Scientist: This site is mostly helical, with small alanines and larger hydrophobic side chains scattered among glutamines and a few charges. How does an antibody cover the greasy parts while still satisfying the polar groups between them?

The target is a cell wall protein from Pleosporineae, possibly just one domain of it: MLFRLLTLLFAASGAYALPKALRREAQANSSCDALKYSHLIGSIQETMFIQKQELQGLQTLLSLSTNTGSLTAPTNGTQSDFQLNQISIVSAELKAIAIRERSQILADELSSPSAKGLAMVAQSQAAVMIDMQSLKEGREGDTKMLESLVRRVKDAMIQEEKNLNVADGECGK

The starting antibody Fv is: VH: QVQLVQSGAEVKKPGSSVKVSCKAFGGTFRSSIISWVRQAPGQGLEWMGRILPRYDITNYAQKFQGRVTLIADKSTNTAYMELSSLRSEDTAVYYCAGVPSLGSGLAFDIWGQGTMVTVSS VL: DIQMTQSPSSLSASVGDRVTITCRASQGISDSLAWYQQKPEKAPKSLIYAASSLQSGVPSRFSGSGSGTDFTLTISSLQPEDFATYYCQQYVFSPFTFGGGTKVEIK

Folding the sequences together gives this model.
């Protein structure tokens, strides 16, 4: 994308319409706690970032479960690549849960309609965490479980995007 | 502060079942997980399973799969552990233990006082 | 299942001694390890979570360290009320397993 002359202070300052055209007139929604909504939005975005990391880890585990040619010797004789990735996704899921719990508190305090969608993510996160902790390297059926986990994390990310959009729209944006 | 209070000691015959209650006080089922841990006399601690009452999810240790049933009654803030087909080696103190939220880590923060279950012929 | 091996199984020490208890996991568990104290006829009490984080209300003489497979609980200056059995527990891989315990006896 090319920079326009208007991004330069000299030319932009000469266009009366630029400040007025770019300024969204903030209609008073005096009941809207903009700071708490900013924190709610930021926390939802942080959860989505961690969910991307979970998805990457799950896809790695799925590859390891279906590709016996990736038999890498444990780095310290007591851990495999599968075990390391399993620890990683469990840790990420627990972190995402902690952030979502804080999002829930903010949404409840704000009476945000995003609270319902956050509760749906909470349900998914609980089930996903239990299944992540129950994975066993080489166990029959774990490939199907990993495929299910990938789909469930993707679905949770879609729901968080909806939650984000609902929260972002509540202050009359 | 949250407290977990368990039902009283029980004496059972082999082949029967026992149902131990664990009631939360000083808060609702704000714990996301209630786990059950047993300790045979003079022995260590053994995790049996967990229930997530808010989400209606149970997860059992394979050793107890098929014999243990975990139940939560949200209206009374009470969790139950039922163990069937009792044997003498099931003689133990049974604890419920809570995790206040999923996001705070999974180490047990709060423990019930324990329920002695004695299985004898 | 993850085996948790505690060492020693028992020890005797004097008030004021530095006491060290170890716990070894049969595979890496990162820092997902808790320490519990149990006195006779009592429920366990949480001391440490996440390998090194002190639970609220636990005296600062207790500390935890380690990651991966090797973990340590340290009591910097043993007190009479520290007579108890101590258990480690991993909580990353189901089923969640405990160590066999370390009984600390006061001389």
């Amino acid at each position: 994308m090319l920079f326009r002359l208007l991004t330069l202070l000299f030319a932009a300052s000469g266009a009366y319409a630029l400040p007025k055209a770019l300024r969204r007139e903030a209609q008073a929604n005096s009941s809207c706690d903009a700071l708490k909504y900013s924190h709610l939005i930021g926390s939802i975005q942080e959860t989505m970032f961690i969910q991307k990391q979970e998805l990457q880890g799950l896809q790695t585990l799925l590859s390891l479960s279906t590709n016996t040619g990736s038999l890498t010797a444990p780095t310290n004789g007591t851990q495999s690549d599968f075990q390391l990735n399993q620890i990683s996704i469990v840790s990420a899921e627990l972190k995402a849960i902690a952030i979502r719990e804080r999002s829930q508190i903010l949404a409840d305090e704000l009476s945000s309609p995003s609270a319902k969608g956050l509760a749906m993510v909470a349900q998914s996160q609980a089930a996903v965490m239990i299944d992540m902790q129950s994975l066993k390297e080489g166990r029959e059926g774990d490939t199907k479980m990993l495929e299910s986990l990938v789909r469930r994390v993707k679905d949770a990310m879609i729901q968080e995007e909806k939650n984000l959009n609902v929260a972002d729209g509540e202050c009359g944006k | 502060q949250v407290q977990l209070v368990q039902s009283g000691a029980e004496v059972k015959k082999p082949g029967s079942s026992v149902k131990v209650s664990c009631k939360a006080f000083g808060g609702t089922f704000r714990s996301s997980i209630i786990s059950w841990v047993r300790q045979a006399p003079g022995q260590g601690l053994e995790w049996m399973g967990r229930i997530l009452p808010r989400y209606d999810i149970t997860n059992y240790a394979q050793k107890f799969q098929g014999r243990v049933t975990l139940i939560a009654d949200k209206s009374t803030n009470t969790a139950y552990m039922e163990l069937s087909s009792l044997r003498s080696e099931d003689t133990a103190v049974y604890y419920c233990a809570g995790v206040p939220s999923l996001g705070s880590g999974l180490a047990f923060d709060i423990w019930g006082q324990g329920t002695m279950v004695t299985v004898s012929s | 299942d993850i085996q948790m091996t505690q060492s020693p199984s028992s020890l005797s020490a004097s008030v004021g001694d530095r006491v060290t208890i170890t716990c070894r996991a049969s595979q890496g568990i990162s820092d997902s390890l808790a320490w519990y104290q149990q006195k006779p006829e009592k429920a366990p009490k949480s001391l440490i979570y996440a390998a090194s984080s002190l639970q609220s209300g636990v005296p600062s003489r207790f500390s935890g360290s380690g990651s991966g497979t090797d973990f340590t609980l340290t009591i910097s200056s043993l007190q009479p009320e520290d007579f108890a059995t101590y258990y480690c527990q991993q909580y990353v891989f189901s089923p969640f397993t405990f160590g066999g315990g370390t009984k600390v006896e006061i001389k």

Colleague: The structures here are computed, and every effect on binding is a judgment drawn from how a prediction model rates the interface, with nothing measured. Numbering runs sequentially along each chain, and residues not marked heavy-chain or light-chain belong to the target.

In the starting design, the heavy-chain loops cover A122 to I130 and reach L94, I97 and E101. The light-chain loops lie over Q83 to V90, and both chains meet at Q133.

Scientist: What happens with heavy-chain N59E plus light-chain F93Q?

Colleague: The modelled interface deteriorates sharply. In the baseline, heavy-chain N59 rests against I130 and light-chain F93 against Q86 and I87. The variant cannot be placed reliably, so its contacts are unknown. A charge beside one isoleucine and a polar amide beside another could each be costly.

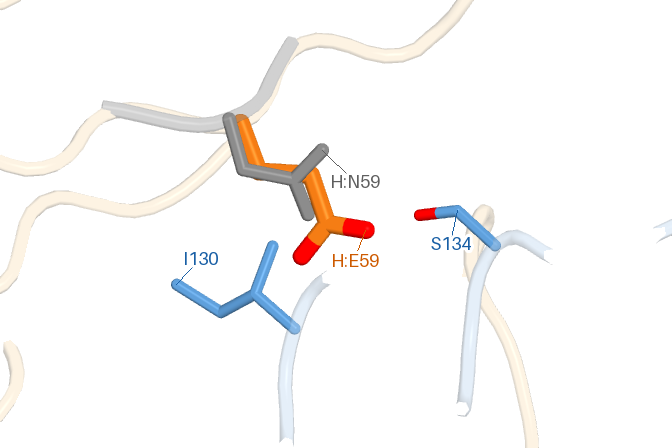
Heavy-chain N59E is overlaid on the earlier pose near I130 and S134, with the old side chain gray, the new one orange and target residues blue. Throughout, dashed lines are the polar contacts of just the one model drawn; the text follows the consensus of the predictions, so the two can differ.

Scientist: And light-chain F93M with light-chain S94A?

Colleague: That is predicted to bind worse. Light-chain M93 still covers Q86 and I87. Light-chain A94 keeps the backbone hydrogen bond to Q133 but loses serine's close fit against it and the backbone bond to K136. Either the missing hydroxyl or the swap of a rigid ring for a flexible chain may be responsible. We keep the starting design.

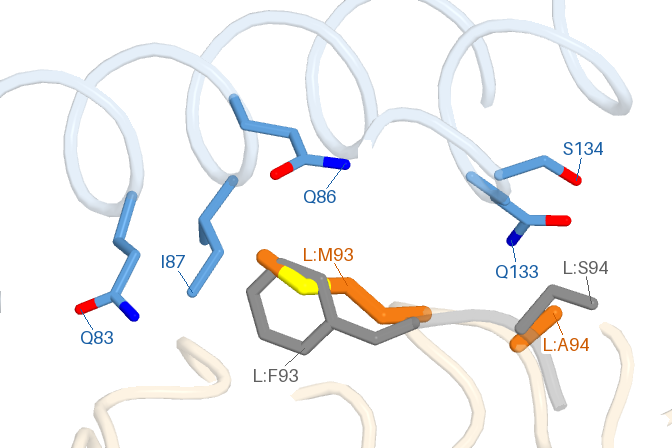
Light-chain F93M and S94A are shown with Q83, Q86, I87, Q133 and S134.

Scientist: What about two aromatics, heavy-chain R50Y and light-chain Y91W?

Colleague: Predicted binding is far worse. Both positions keep their hydrogen bonds to Q133, and heavy-chain Y50 adds contact with I130. Meanwhile heavy-chain L52 leaves I130 and heavy-chain I57 leaves A126. Crowding is possible, but these modest changes hardly explain so large a drop.

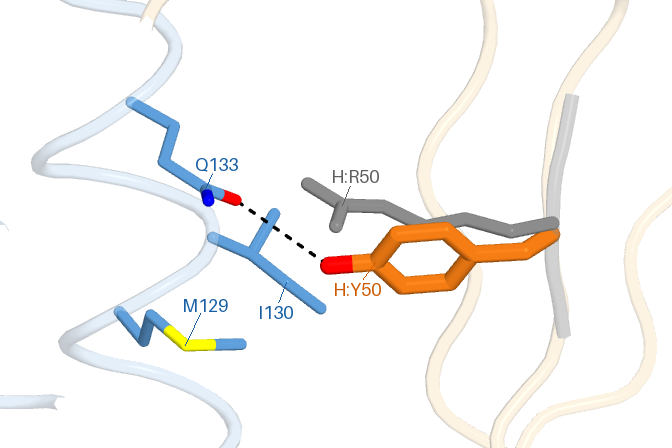
Heavy-chain R50Y appears beside M129, I130 and Q133.

Scientist: Suppose we pair heavy-chain G103Y with light-chain Q27N?

Colleague: The modelled interface is about as good as before. Heavy-chain G103 has a backbone hydrogen bond to E101, which the tyrosine trades for contact with A98 and E101. Light-chain N27 holds Q83 as glutamine does and also bonds to the T78 backbone. Gains and losses may cancel, and neither mutation is carried forward.

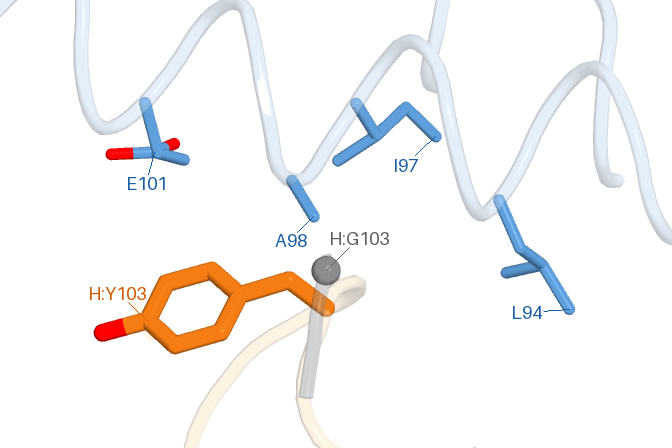
Heavy-chain G103Y is drawn with L94, I97, A98 and E101.

Scientist: How do heavy-chain N59D and heavy-chain L106V fare?

Colleague: They are predicted to bind much worse. The asparagine touches I130 and the leucine reaches L94 and M129, but neither replacement keeps a consistent contact. The antibody moves, losing the backbone bonds from heavy-chain G103 to E101 and light-chain Y91 to Q133. Valine may be too short, and an acid at heavy-chain 59 again accompanies a large loss, though never on its own.

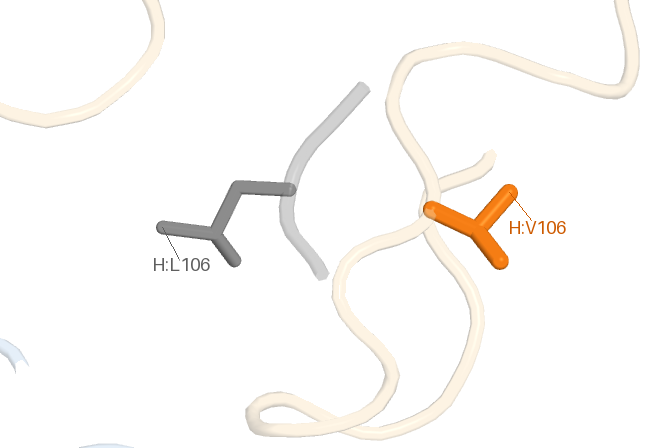
Heavy-chain L106V is shown with the old binder overlaid on the new pose and no target residue near enough to draw.

Scientist: What of heavy-chain L102G together with light-chain F96L?

Colleague: The modelled interface deteriorates. Heavy-chain L102 fits among I97, A126 and M129, whereas glycine only grazes R100 and E101. Light-chain F96 lies against Q133, which leucine scarcely reaches. The antibody settles differently, gaining contacts at A127 and I130 while heavy-chain Y55 loses its hold on A122, Q123 and A126. Both mutations remove hydrophobic bulk, which plausibly loosens the fit.

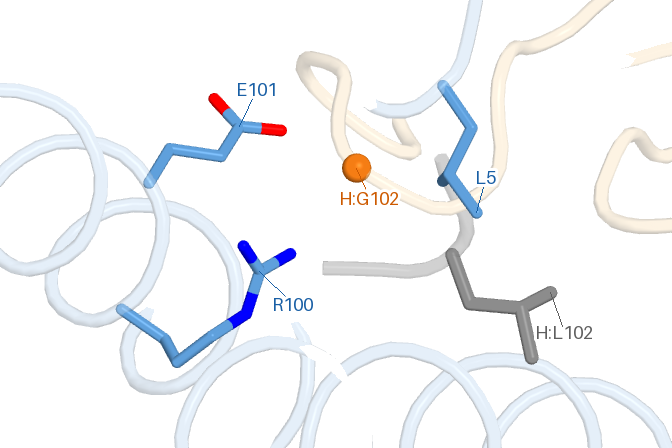
Heavy-chain L102G is shown near L5, R100 and E101, with the old binder overlaid on the new pose.

Scientist: And light-chain V92F with light-chain F93V?

Colleague: Predicted binding falls steeply. The baseline sets the valine against V90 and the phenylalanine against Q86 and I87. With the two exchanged, no trustworthy arrangement emerges. The composition is identical, so the placement of bulk seems to matter: the ring may crowd V90, or the valine may leave I87 uncovered.

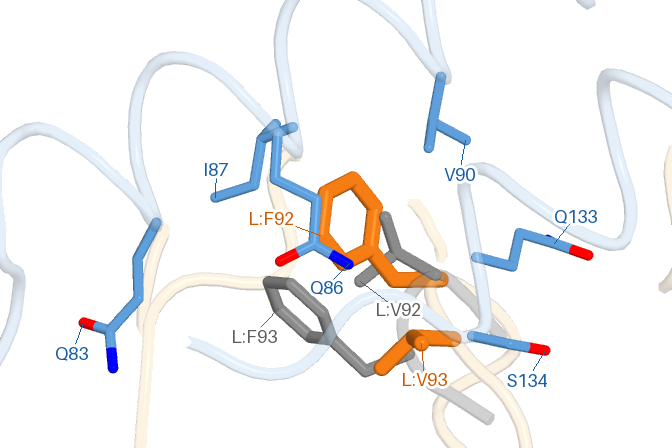
Light-chain V92F and F93V are overlaid on the earlier pose with Q83, Q86, I87, V90, Q133 and S134.

Scientist: What comes of heavy-chain L52I and heavy-chain I57Y?

Colleague: The modelled interface improves. Heavy-chain I52 touches I130 just as leucine does. Heavy-chain Y57 gives up I130 but still covers A126 and A127, and now lies against Q123 and hydrogen-bonds to it. Alanines leave room for a flat ring, and the glutamine offers a polar partner. That may outweigh heavy-chain L102 losing I97, although neither mutation is isolated. Both enter the baseline.

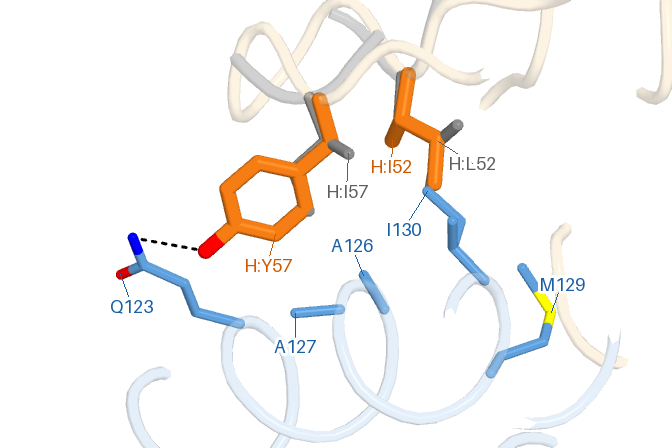
Heavy-chain L52I and I57Y are shown with Q123, A126, A127, M129 and I130.

Scientist: From there, what about heavy-chain L102D and light-chain I29M?

Colleague: This variant is predicted to bind far worse. In the baseline, heavy-chain L102 touches A126 and bonds to E101 through its backbone. Aspartate only brushes E101, and their like charges may repel. Light-chain 29 skims Q79 and I87 with either side chain. Farther off, light-chain D1 loses its salt bridge to K136, light-chain Q27 its bond to Q83, and light-chain V92 its contact with V90.

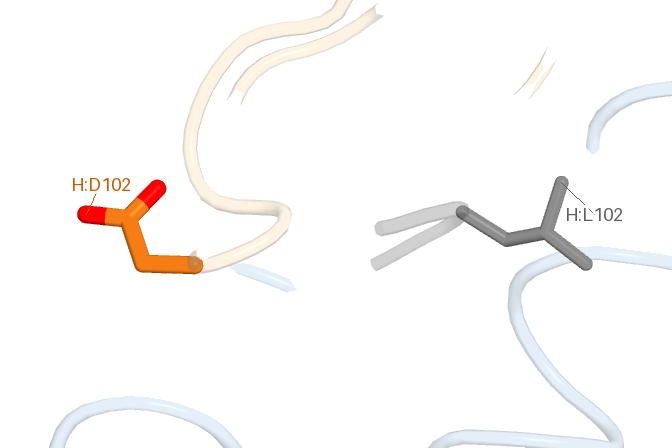
Heavy-chain L102D is shown with the old binder overlaid on the new pose and no target residue within drawing range.

Scientist: What if heavy-chain R50Y is paired with heavy-chain L106F?

Colleague: Predicted binding is essentially unchanged. Heavy-chain Y50 again keeps the Q133 bond and adds I130. Heavy-chain F106 touches M129 and Q133, where leucine touches L94 and M129. Neighboring contacts are gained and lost, and the baseline stays. Since R50Y is tolerated here, light-chain Y91W or that particular pairing may explain the earlier drop, though the background also differs.

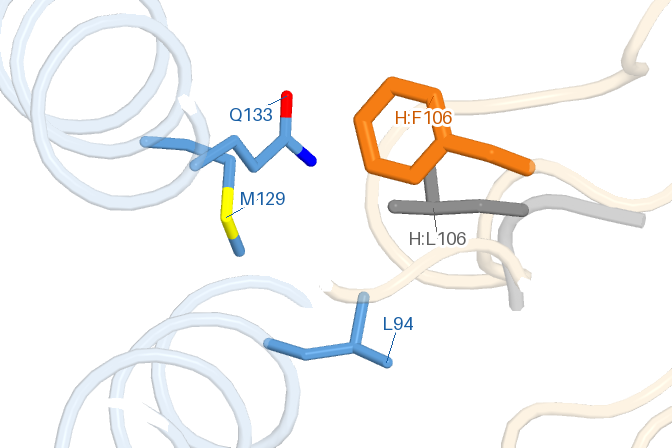
Heavy-chain L106F is drawn alongside L94, M129 and Q133.

Scientist: How about light-chain S32Y and light-chain S94T?

Colleague: The pair is predicted to bind better. Light-chain S32 has no lasting contact, but tyrosine reaches S91 and L94 and hydrogen-bonds to S91. Light-chain T94 keeps serine's backbone bonds to Q133 and K136 and adds a side-chain bond to the Q133 backbone. The light-chain V92 backbone also bonds to Q133. Filling a gap and extending this polar network could both help, and both mutations join the baseline.

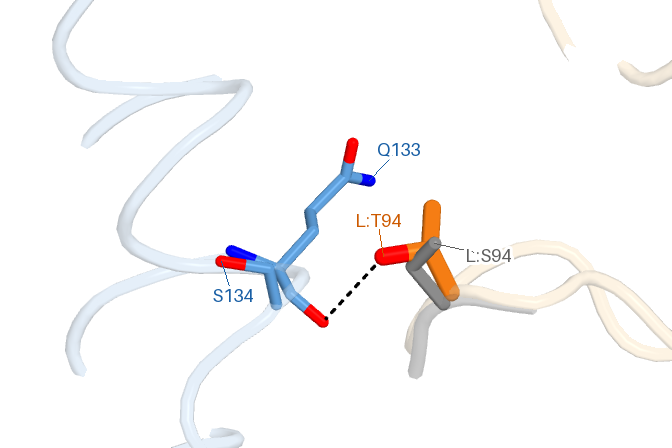
Light-chain S94T is shown next to Q133 and S134.

Scientist: And heavy-chain L102Q with light-chain Y32E?

Colleague: The modelled interface deteriorates badly. The baseline has the leucine against A126, its backbone bonded to E101, and the tyrosine over S91 and L94. The variant has no dependable placement. Both mutations put strongly polar groups by hydrophobic surface. Glycine, aspartate and glutamine at heavy-chain 102 all accompany losses, suggesting that nonpolar bulk suits it, though each comes with a second mutation.

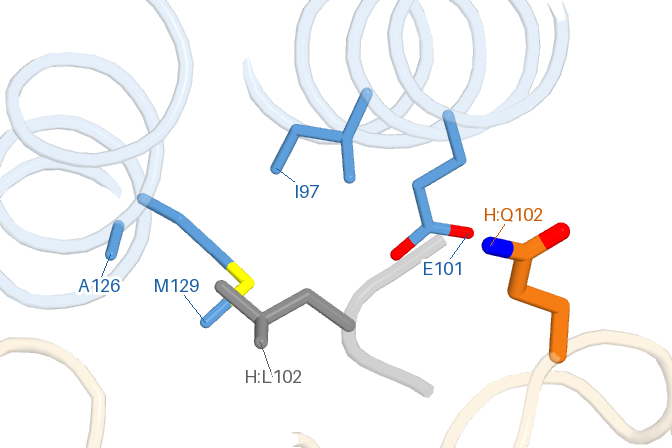
Heavy-chain L102Q is overlaid on the earlier pose among I97, E101, A126 and M129.

Scientist: What do light-chain F93N and light-chain T94H do?

Colleague: They make predicted binding much worse. The phenylalanine covers Q86 and I87 while the threonine bonds to Q133 and K136, and without them the complex is too uncertain to read. Asparagine offers I87 little hydrophobic surface, and histidine may be too large for the threonine's niche.

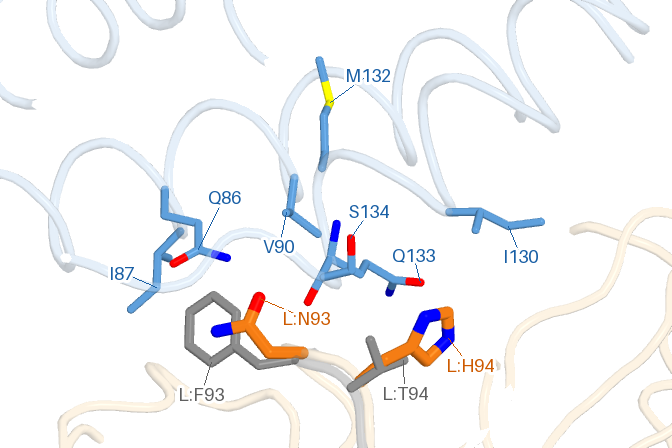
Light-chain F93N and T94H are overlaid on the earlier pose with Q86, I87, V90, I130, M132, Q133 and S134.

Scientist: And heavy-chain Y55L with light-chain G28H?

Colleague: The modelled interface gets worse. Heavy-chain Y55 spans Q123 and A126, while leucine touches only Q123. Heavy-chain Y57 loses both of those residues and bonds to D131 instead, so the two tyrosines may support each other. Light-chain H28 makes fuller contact with Q79 than glycine does, but the pair is not kept.

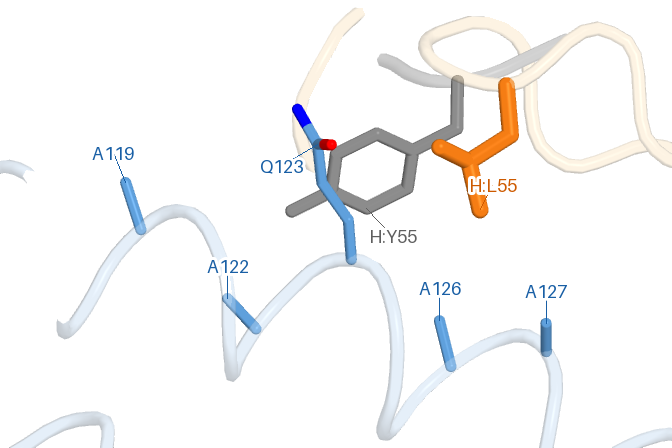
Heavy-chain Y55L is shown with A119, A122, Q123, A126 and A127.

Scientist: Which design comes out best overall?

Colleague: The one carrying heavy-chain L52I and I57Y with light-chain S32Y and S94T. It is predicted to bind better than the start, with a confidently modelled interface. Its sequences are: VH: QVQLVQSGAEVKKPGSSVKVSCKAFGGTFRSSIISWVRQAPGQGLEWMGRIIPRYDYTNYAQKFQGRVTLIADKSTNTAYMELSSLRSEDTAVYYCAGVPSLGSGLAFDIWGQGTMVTVSS VL: DIQMTQSPSSLSASVGDRVTITCRASQGISDYLAWYQQKPEKAPKSLIYAASSLQSGVPSRFSGSGSGTDFTLTISSLQPEDFATYYCQQYVFTPFTFGGGTKVEIK

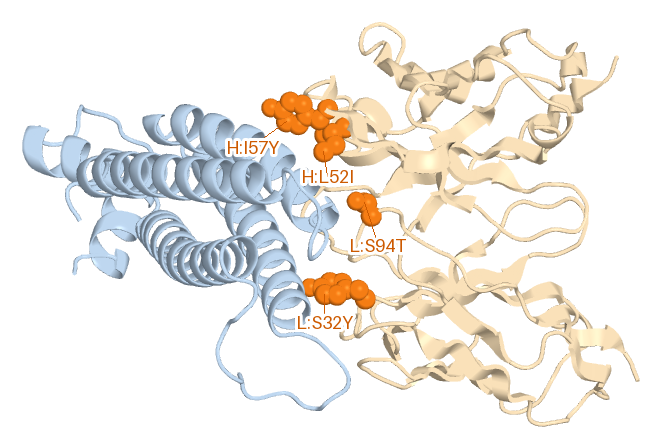
The final complex has the target in pale blue, the antibody in pale orange and the side chains that differ from the start as orange spheres.

Scientist: So what does this target want from a binder?

Colleague: The predictions favor tyrosines where hydrophobic surface adjoins a polar partner: heavy-chain 55 and 57 over Q123 to A127, and light-chain 32 over S91 and L94. They favor nonpolar side chains on the helices, with heavy-chain I52 at I130, heavy-chain L102 at A126, light-chain V92 at V90 and light-chain F93 at Q86 and I87.

Q133 is the polar hub, served by heavy-chain R50, a small hydroxyl-bearing residue at light-chain 94 and the light-chain backbone, with light-chain F96 alongside. Hydrogen bonds to E101 and Q83 and a salt bridge to K136 hold the edges.

Because the mutations come in pairs, individual blame is tentative. Still, the predictions argue against acids at heavy-chain 59 and 102 or light-chain 32, against shrinking heavy-chain 102 or 106, against extra bulk at light-chain 91 and 92 or a ring at light-chain 94, and against giving up the aromatic ring at heavy-chain 55 or light-chain 93.